# Fitting a nanobody to an acidic helical surface

The chemical problem at this site is how to cover a helical surface where glutamates sit among small, nonpolar side chains. Carboxylates are costly to strip of water unless they get polar partners, while the patches between them call for close packing. The target is a VOC domain-containing protein from Streptococcus, and the binder is a 123-residue nanobody.

Target sequence: MRMIDHFEIKVKDLQISEGFYRSFLAPLDYKLAFKTSSLISFLSPNSPHPGGDFWLTQGTQDPVHFAFLAENKEEVQACYEAGLEAGGRDNGVPGYRSEHPIYYAAFMIDLDGNNIEVVCHKE

Starting nanobody: DVQLVESGGGLVQPGGSLRLSCVASPFKLRHWRTGWVRQAPGKGLEWVSDINHTDNINYADSVKGRFAISRDNAKNTLYLQMNRLKPEDTAVYYCARHSYYGRRGGKPRFAIAGQGTQVTVSS

All structures and effects described here are computed predictions and may not match real binding. Numbering runs sequentially along each chain, without an antibody scheme.

At the start, binder His31 and Trp32 lie against target Ala78 and hydrogen-bond to Glu74. Binder Arg33 and Asn52 engage target Glu85, binder Ser99 and Tyr100 meet target Glu81, and binder His53 reaches target Ser23. Each round makes substitutions in the incumbent, meaning the best design so far.

## Round 1: W32Y

Applied to the starting design, W32Y is predicted to disfavor binding. Binder Trp32 hydrogen-bonds to target Glu74 and lies across Gln77, Ala78 and Glu81. The tyrosine variant cannot be placed reliably, but a smaller ring plausibly struggles to supply both the bond and the packing. Trp32 stays.

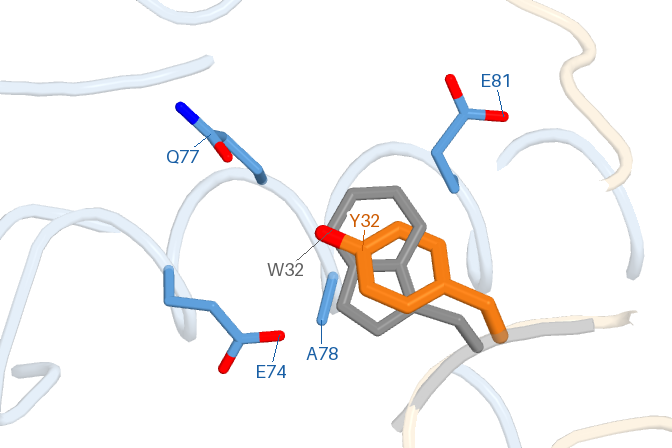
W32Y beside target Glu74, Gln77, Ala78 and Glu81, with the old side chain gray, the new one orange and target residues blue. Here and below, any dashes link polar atoms that lie close in one sampled model; the description keeps to bonds found in a majority of the models.

## Round 2: R30S and H31Y

Following R30S and H31Y, the nanobody is expected to bind less tightly. Binder Arg30 forms a salt bridge with target Asp29, while binder His31 hydrogen-bonds to target Glu74 and the Pro27 backbone. With both replaced, the modelled complex is uncertain, and neither substitution can be blamed alone. The pair is dropped.

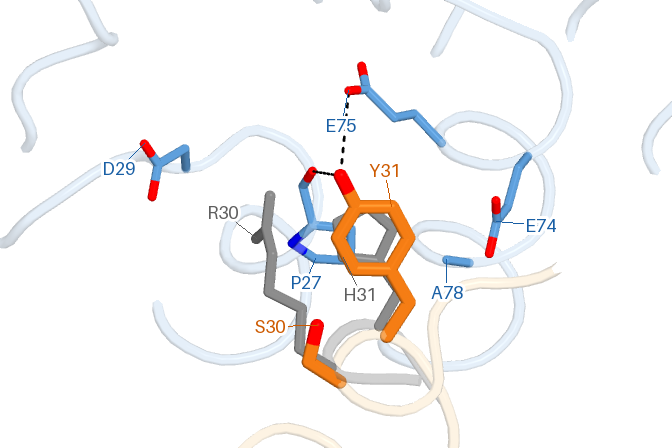
R30S and H31Y with target Pro27, Asp29, Glu74, Glu75 and Ala78.

## Round 3: H31Y and Y101A

Relative to the incumbent, H31Y with Y101A is predicted to bind about the same. Binder Tyr31 keeps the histidine's packing but trades its hydrogen bonds for one to target Glu75. Binder Ala101 gives up packing against target Tyr80, Leu84 and Val93 and gains a backbone hydrogen bond to Glu81.

Elsewhere, binder His53 picks up target Pro27, and binder Phe27 loses its packing against target Glu74. Gains and losses may cancel, and the starting design remains the incumbent.

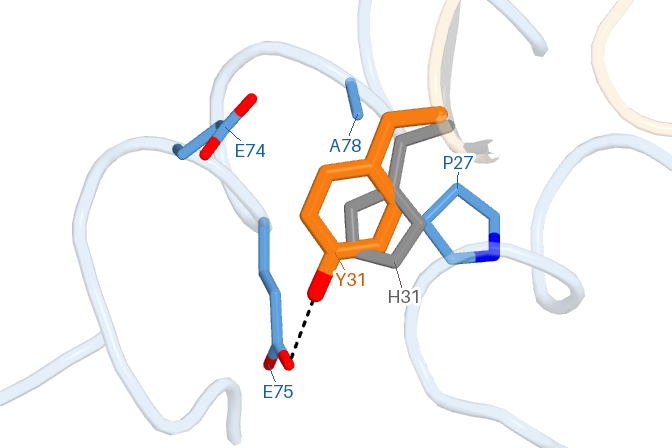
H31Y with target Pro27, Glu74, Glu75 and Ala78.

## Round 4: Y100F and G102L

With Y100F and G102L, the nanobody is predicted to bind far less avidly. Binder Tyr100 bonds through its backbone to target Glu81 and rests against Glu85, whereas binder Gly102 has no consistent contact. The variant has no dependable pose. The loop may need glycine's flexibility or the tyrosine hydroxyl, and both are retained.

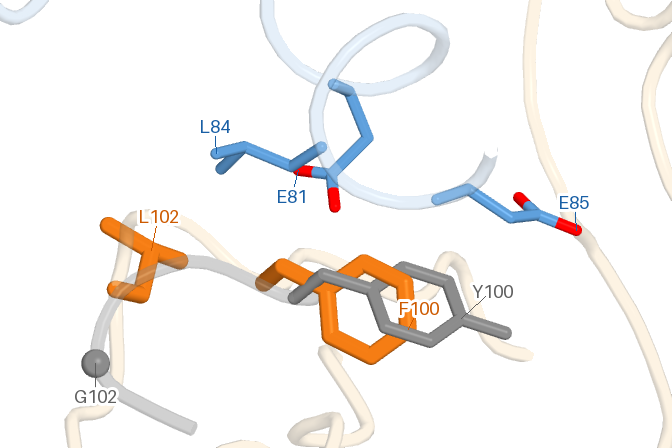
Y100F and G102L near target Glu81, Leu84 and Glu85.

## Round 5: R30Q and Y100R

What R30Q and Y100R do to predicted binding is reduce it sharply. They remove the charge that pairs with target Asp29 and the ring that lies against target Glu85, respectively. Arginine near glutamates looks attractive on paper, but no convincing complex emerges to show what it does. Neither substitution is kept.

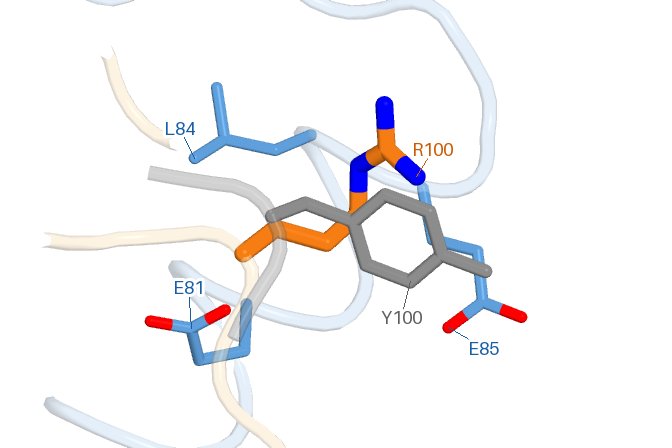
Y100R near target Glu81, Leu84 and Glu85.

## Round 6: Y101F

The computed consequence of Y101F is weakened binding. Binder Tyr101 sits against target Tyr80, Leu84 and Val93. Phenylalanine lacks only the hydroxyl, yet the variant's placement becomes uncertain. The contacts do not explain this, and the incumbent stands.

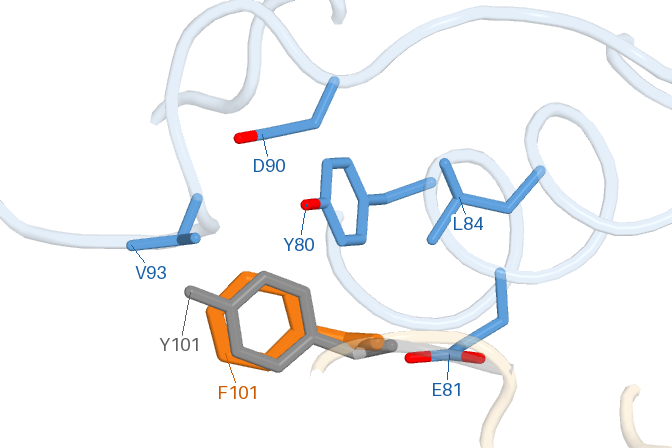
Y101F with target Tyr80, Glu81, Leu84, Asp90 and Val93.

## Round 7: T54L

Applied to the incumbent, T54L is predicted to favor binding. Binder Thr54 has no steady partner, whereas leucine packs against target Ser23, which binder His53 already holds. The longer, nonpolar side chain probably closes a gap that threonine cannot span. T54L is carried forward.

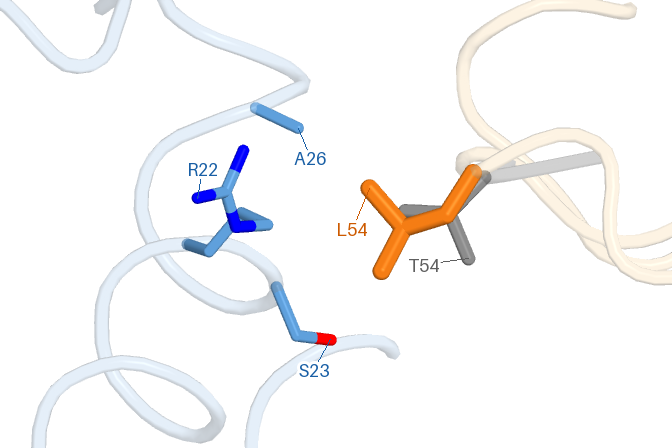
T54L beside target Arg22, Ser23 and Ala26.

## Round 8: Y100K and Y101L

Following Y100K and Y101L, the nanobody is expected to bind less tightly than the T54L incumbent. Binder Lys100 keeps the backbone bond to target Glu81 and contact with Leu84, but loses Glu85 and forms no salt bridge. Binder Leu101 retains target Tyr80 and Val93, exchanging Leu84 for packing and a backbone bond with Glu81. The new contacts apparently fail to repay the lost ones, so both tyrosines stay.

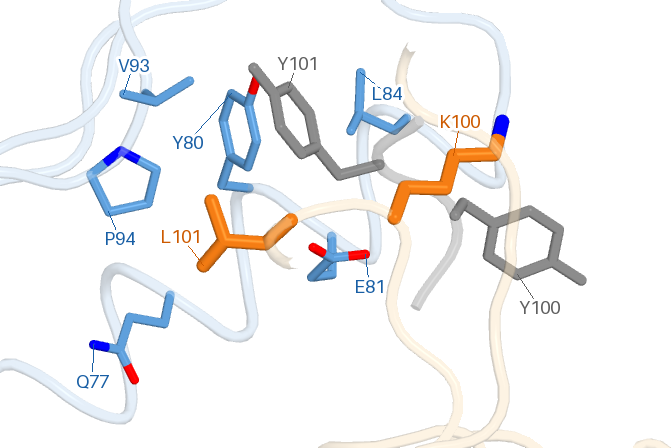
Y100K and Y101L near target Tyr80, Glu81, Leu84 and Val93, with the old binder laid onto the new pose.

## Round 9: W32Q

Relative to the incumbent, W32Q is predicted to bind far worse. Glutamine could in principle donate a hydrogen bond to target Glu74, but it has no broad ring to cover Gln77, Ala78 and Glu81, and no reliable pose results. Taken with W32Y, this suggests that the indole's size and shape matter. Binder Trp32 is retained.

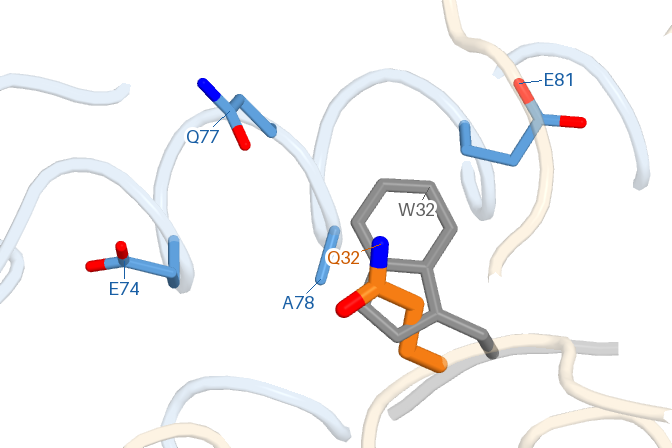
W32Q beside target Glu74, Gln77, Ala78 and Glu81.

## Round 10: H53T

With H53T, the nanobody is expected to bind much less avidly. Binder His53 hydrogen-bonds to both the backbone and side chain of target Ser23 while touching Ala82. Threonine is probably too short to bridge them, although the variant's structure is too uncertain to confirm that. His53 stays.

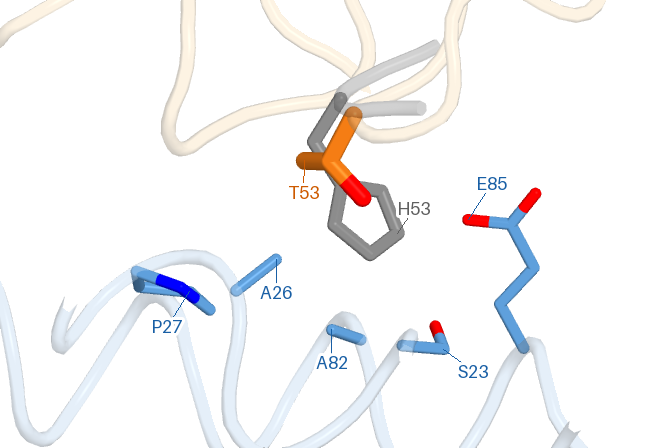
H53T with target Ser23, Ala26, Pro27, Ala82 and Glu85.

## Round 11: H31L

What H31L does to modelled binding is improve it. Binder Leu31 surrenders the histidine's hydrogen bonds but still nestles against target Pro27, Glu74 and Ala78. Binder Trp32 also gains packing with target Glu74, as does binder His53 with target Pro27. A patch lined by proline and alanine may value nonpolar fit above hydrogen bonds. H31L joins T54L in the incumbent.

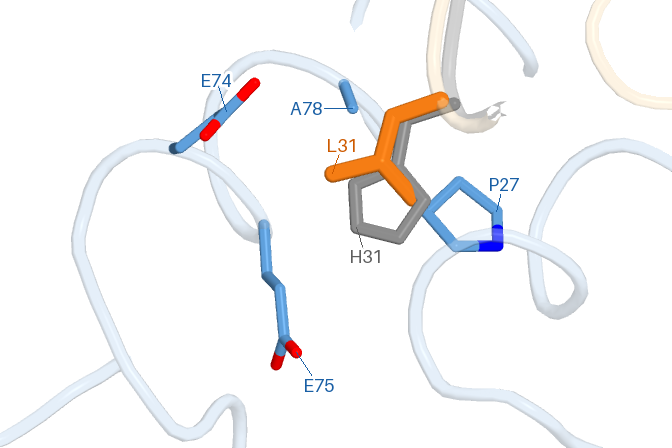
H31L with target Pro27, Glu74, Glu75 and Ala78.

## Round 12: Y101G

The predicted consequence of Y101G is weakened binding. The binder's ring no longer covers target Tyr80, Leu84 and Val93, and glycine only grazes Glu81. Lost packing may not be the whole reason, since alanine here was tolerated alongside H31Y. Glycine might also loosen the loop. The substitution is dropped.

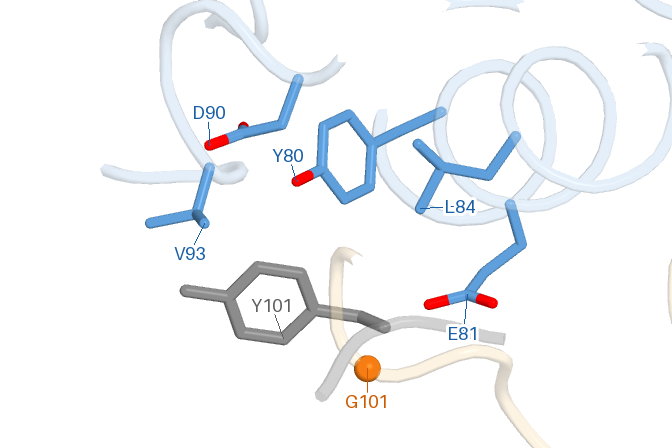
Y101G with target Tyr80, Glu81, Leu84, Asp90 and Val93.

## Round 13: N52H and Y101L

Applied to the incumbent, N52H and Y101L strongly disfavor predicted binding. Binder Asn52 hydrogen-bonds to target Glu85, and a bulkier histidine could disturb that bond, while leucine could alter packing around target Tyr80, Leu84 and Val93. No trustworthy pose emerges, and the two effects cannot be separated. Neither substitution is kept.

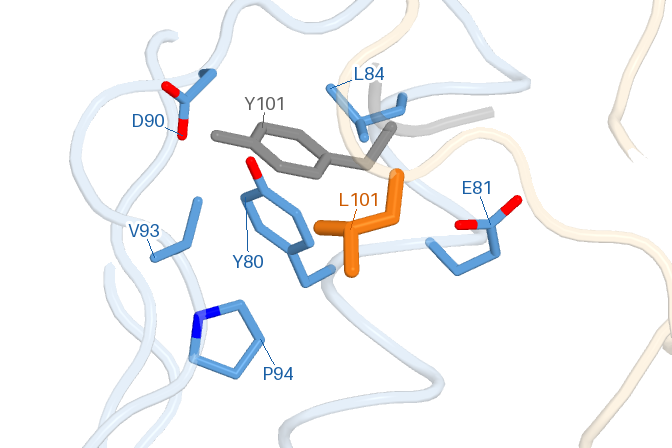
Y101L near target Tyr80, Glu81, Leu84 and Val93.

## Round 14: F27E

Following F27E, the nanobody is expected to bind far less tightly. Binder Phe27 only brushes target Glu74, but its replacement presses against that residue and brings like charges together. Repulsion is the likely cause, showing how even a marginal position can become costly. Phe27 stays.

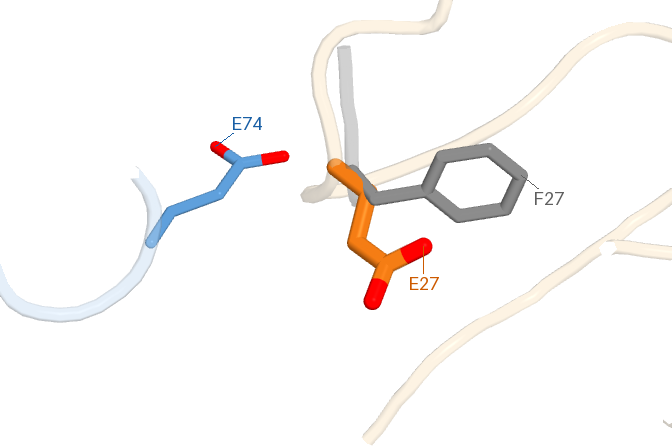
F27E beside target Glu74.

## Round 15: Y101A and F110I

Relative to the incumbent, Y101A with F110I is predicted to bind far better. Binder Ala101 only skims target Glu81 and Leu84, where tyrosine covered Tyr80, Leu84 and Val93. Binder position 110 has no steady target contact before or after, and the salt bridge from binder Arg30 to target Asp29 disappears.

These contacts do not explain the gain. A change in loop conformation is conceivable, but neither substitution can take the credit alone. Both are carried forward.

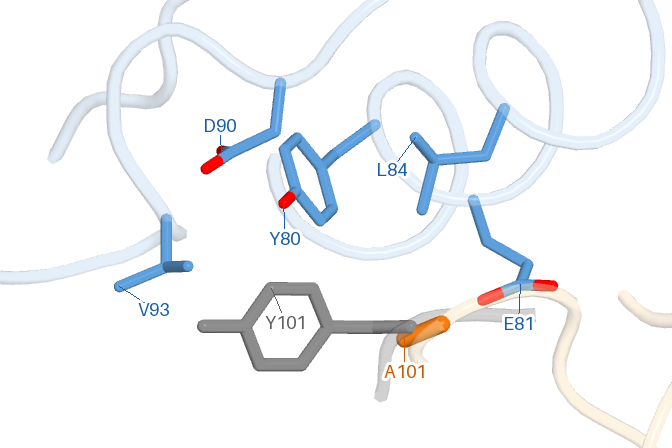
Y101A with target Tyr80, Glu81, Leu84, Asp90 and Val93.

## Round 16: R33P and H53Q

With R33P and H53Q, the nanobody is predicted to bind much less avidly. Proline removes the charge that pairs with target Glu85 and restricts the backbone. Glutamine replaces the ring lying among target Ser23, Pro27 and Ala82. Either could account for the poorly defined complex, and the incumbent stands.

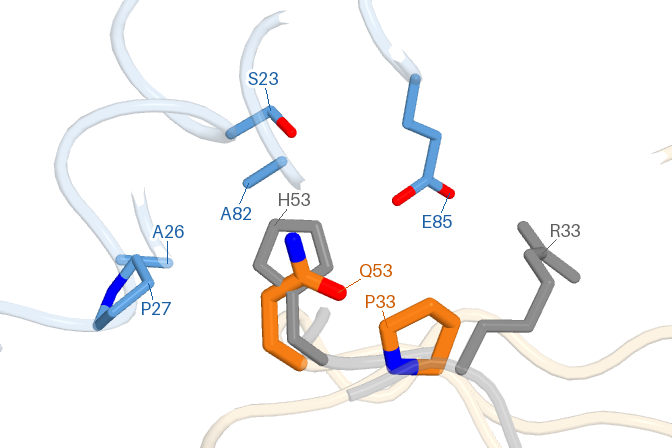
R33P and H53Q with target Ser23, Ala26, Pro27, Ala82 and Glu85.

## The resulting design and what the target wants

The best design overall carries H31L, T54L, Y101A and F110I. It is predicted to bind far better than the start, with a confidently modelled interface.

Final sequence: DVQLVESGGGLVQPGGSLRLSCVASPFKLRLWRTGWVRQAPGKGLEWVSDINHLDNINYADSVKGRFAISRDNAKNTLYLQMNRLKPEDTAVYYCARHSYAGRRGGKPRIAIAGQGTQVTVSS

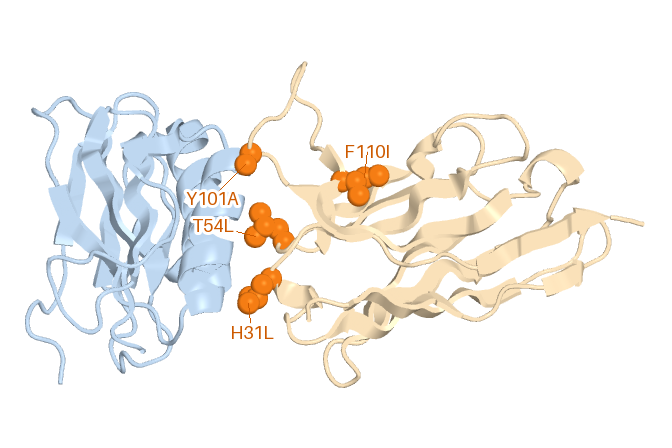
The whole final complex, with the target pale blue, the binder pale orange and side chains that differ from the start as orange spheres.

The predictions favor a binder built around Trp32, whose indole spans target Glu74 to Glu81, and His53, which links target Ser23, Pro27 and Ala82. They favor leucine beside each: binder Leu31 against target Pro27, Glu74 and Ala78, and binder Leu54 against target Arg22 and Ser23.

The favored design also gives the glutamates polar partners. Target Glu74 bonds to binder Trp32 and the Lys28 backbone, target Glu81 to binder Ser99 and the Tyr100 backbone, and target Glu85 to binder Arg33 and Asn52. Every variant replacing binder Arg33, Asn52 or Tyr100 fares worse, though always with a second substitution present. Alanine suits binder position 101 when paired with Ile110, and in that setting the salt bridge to target Asp29 appears dispensable.

In the binder, the predictions argue against shrinking Trp32 or His53, putting glycine or phenylalanine at 101, and placing a negative charge at 27, next to target Glu74.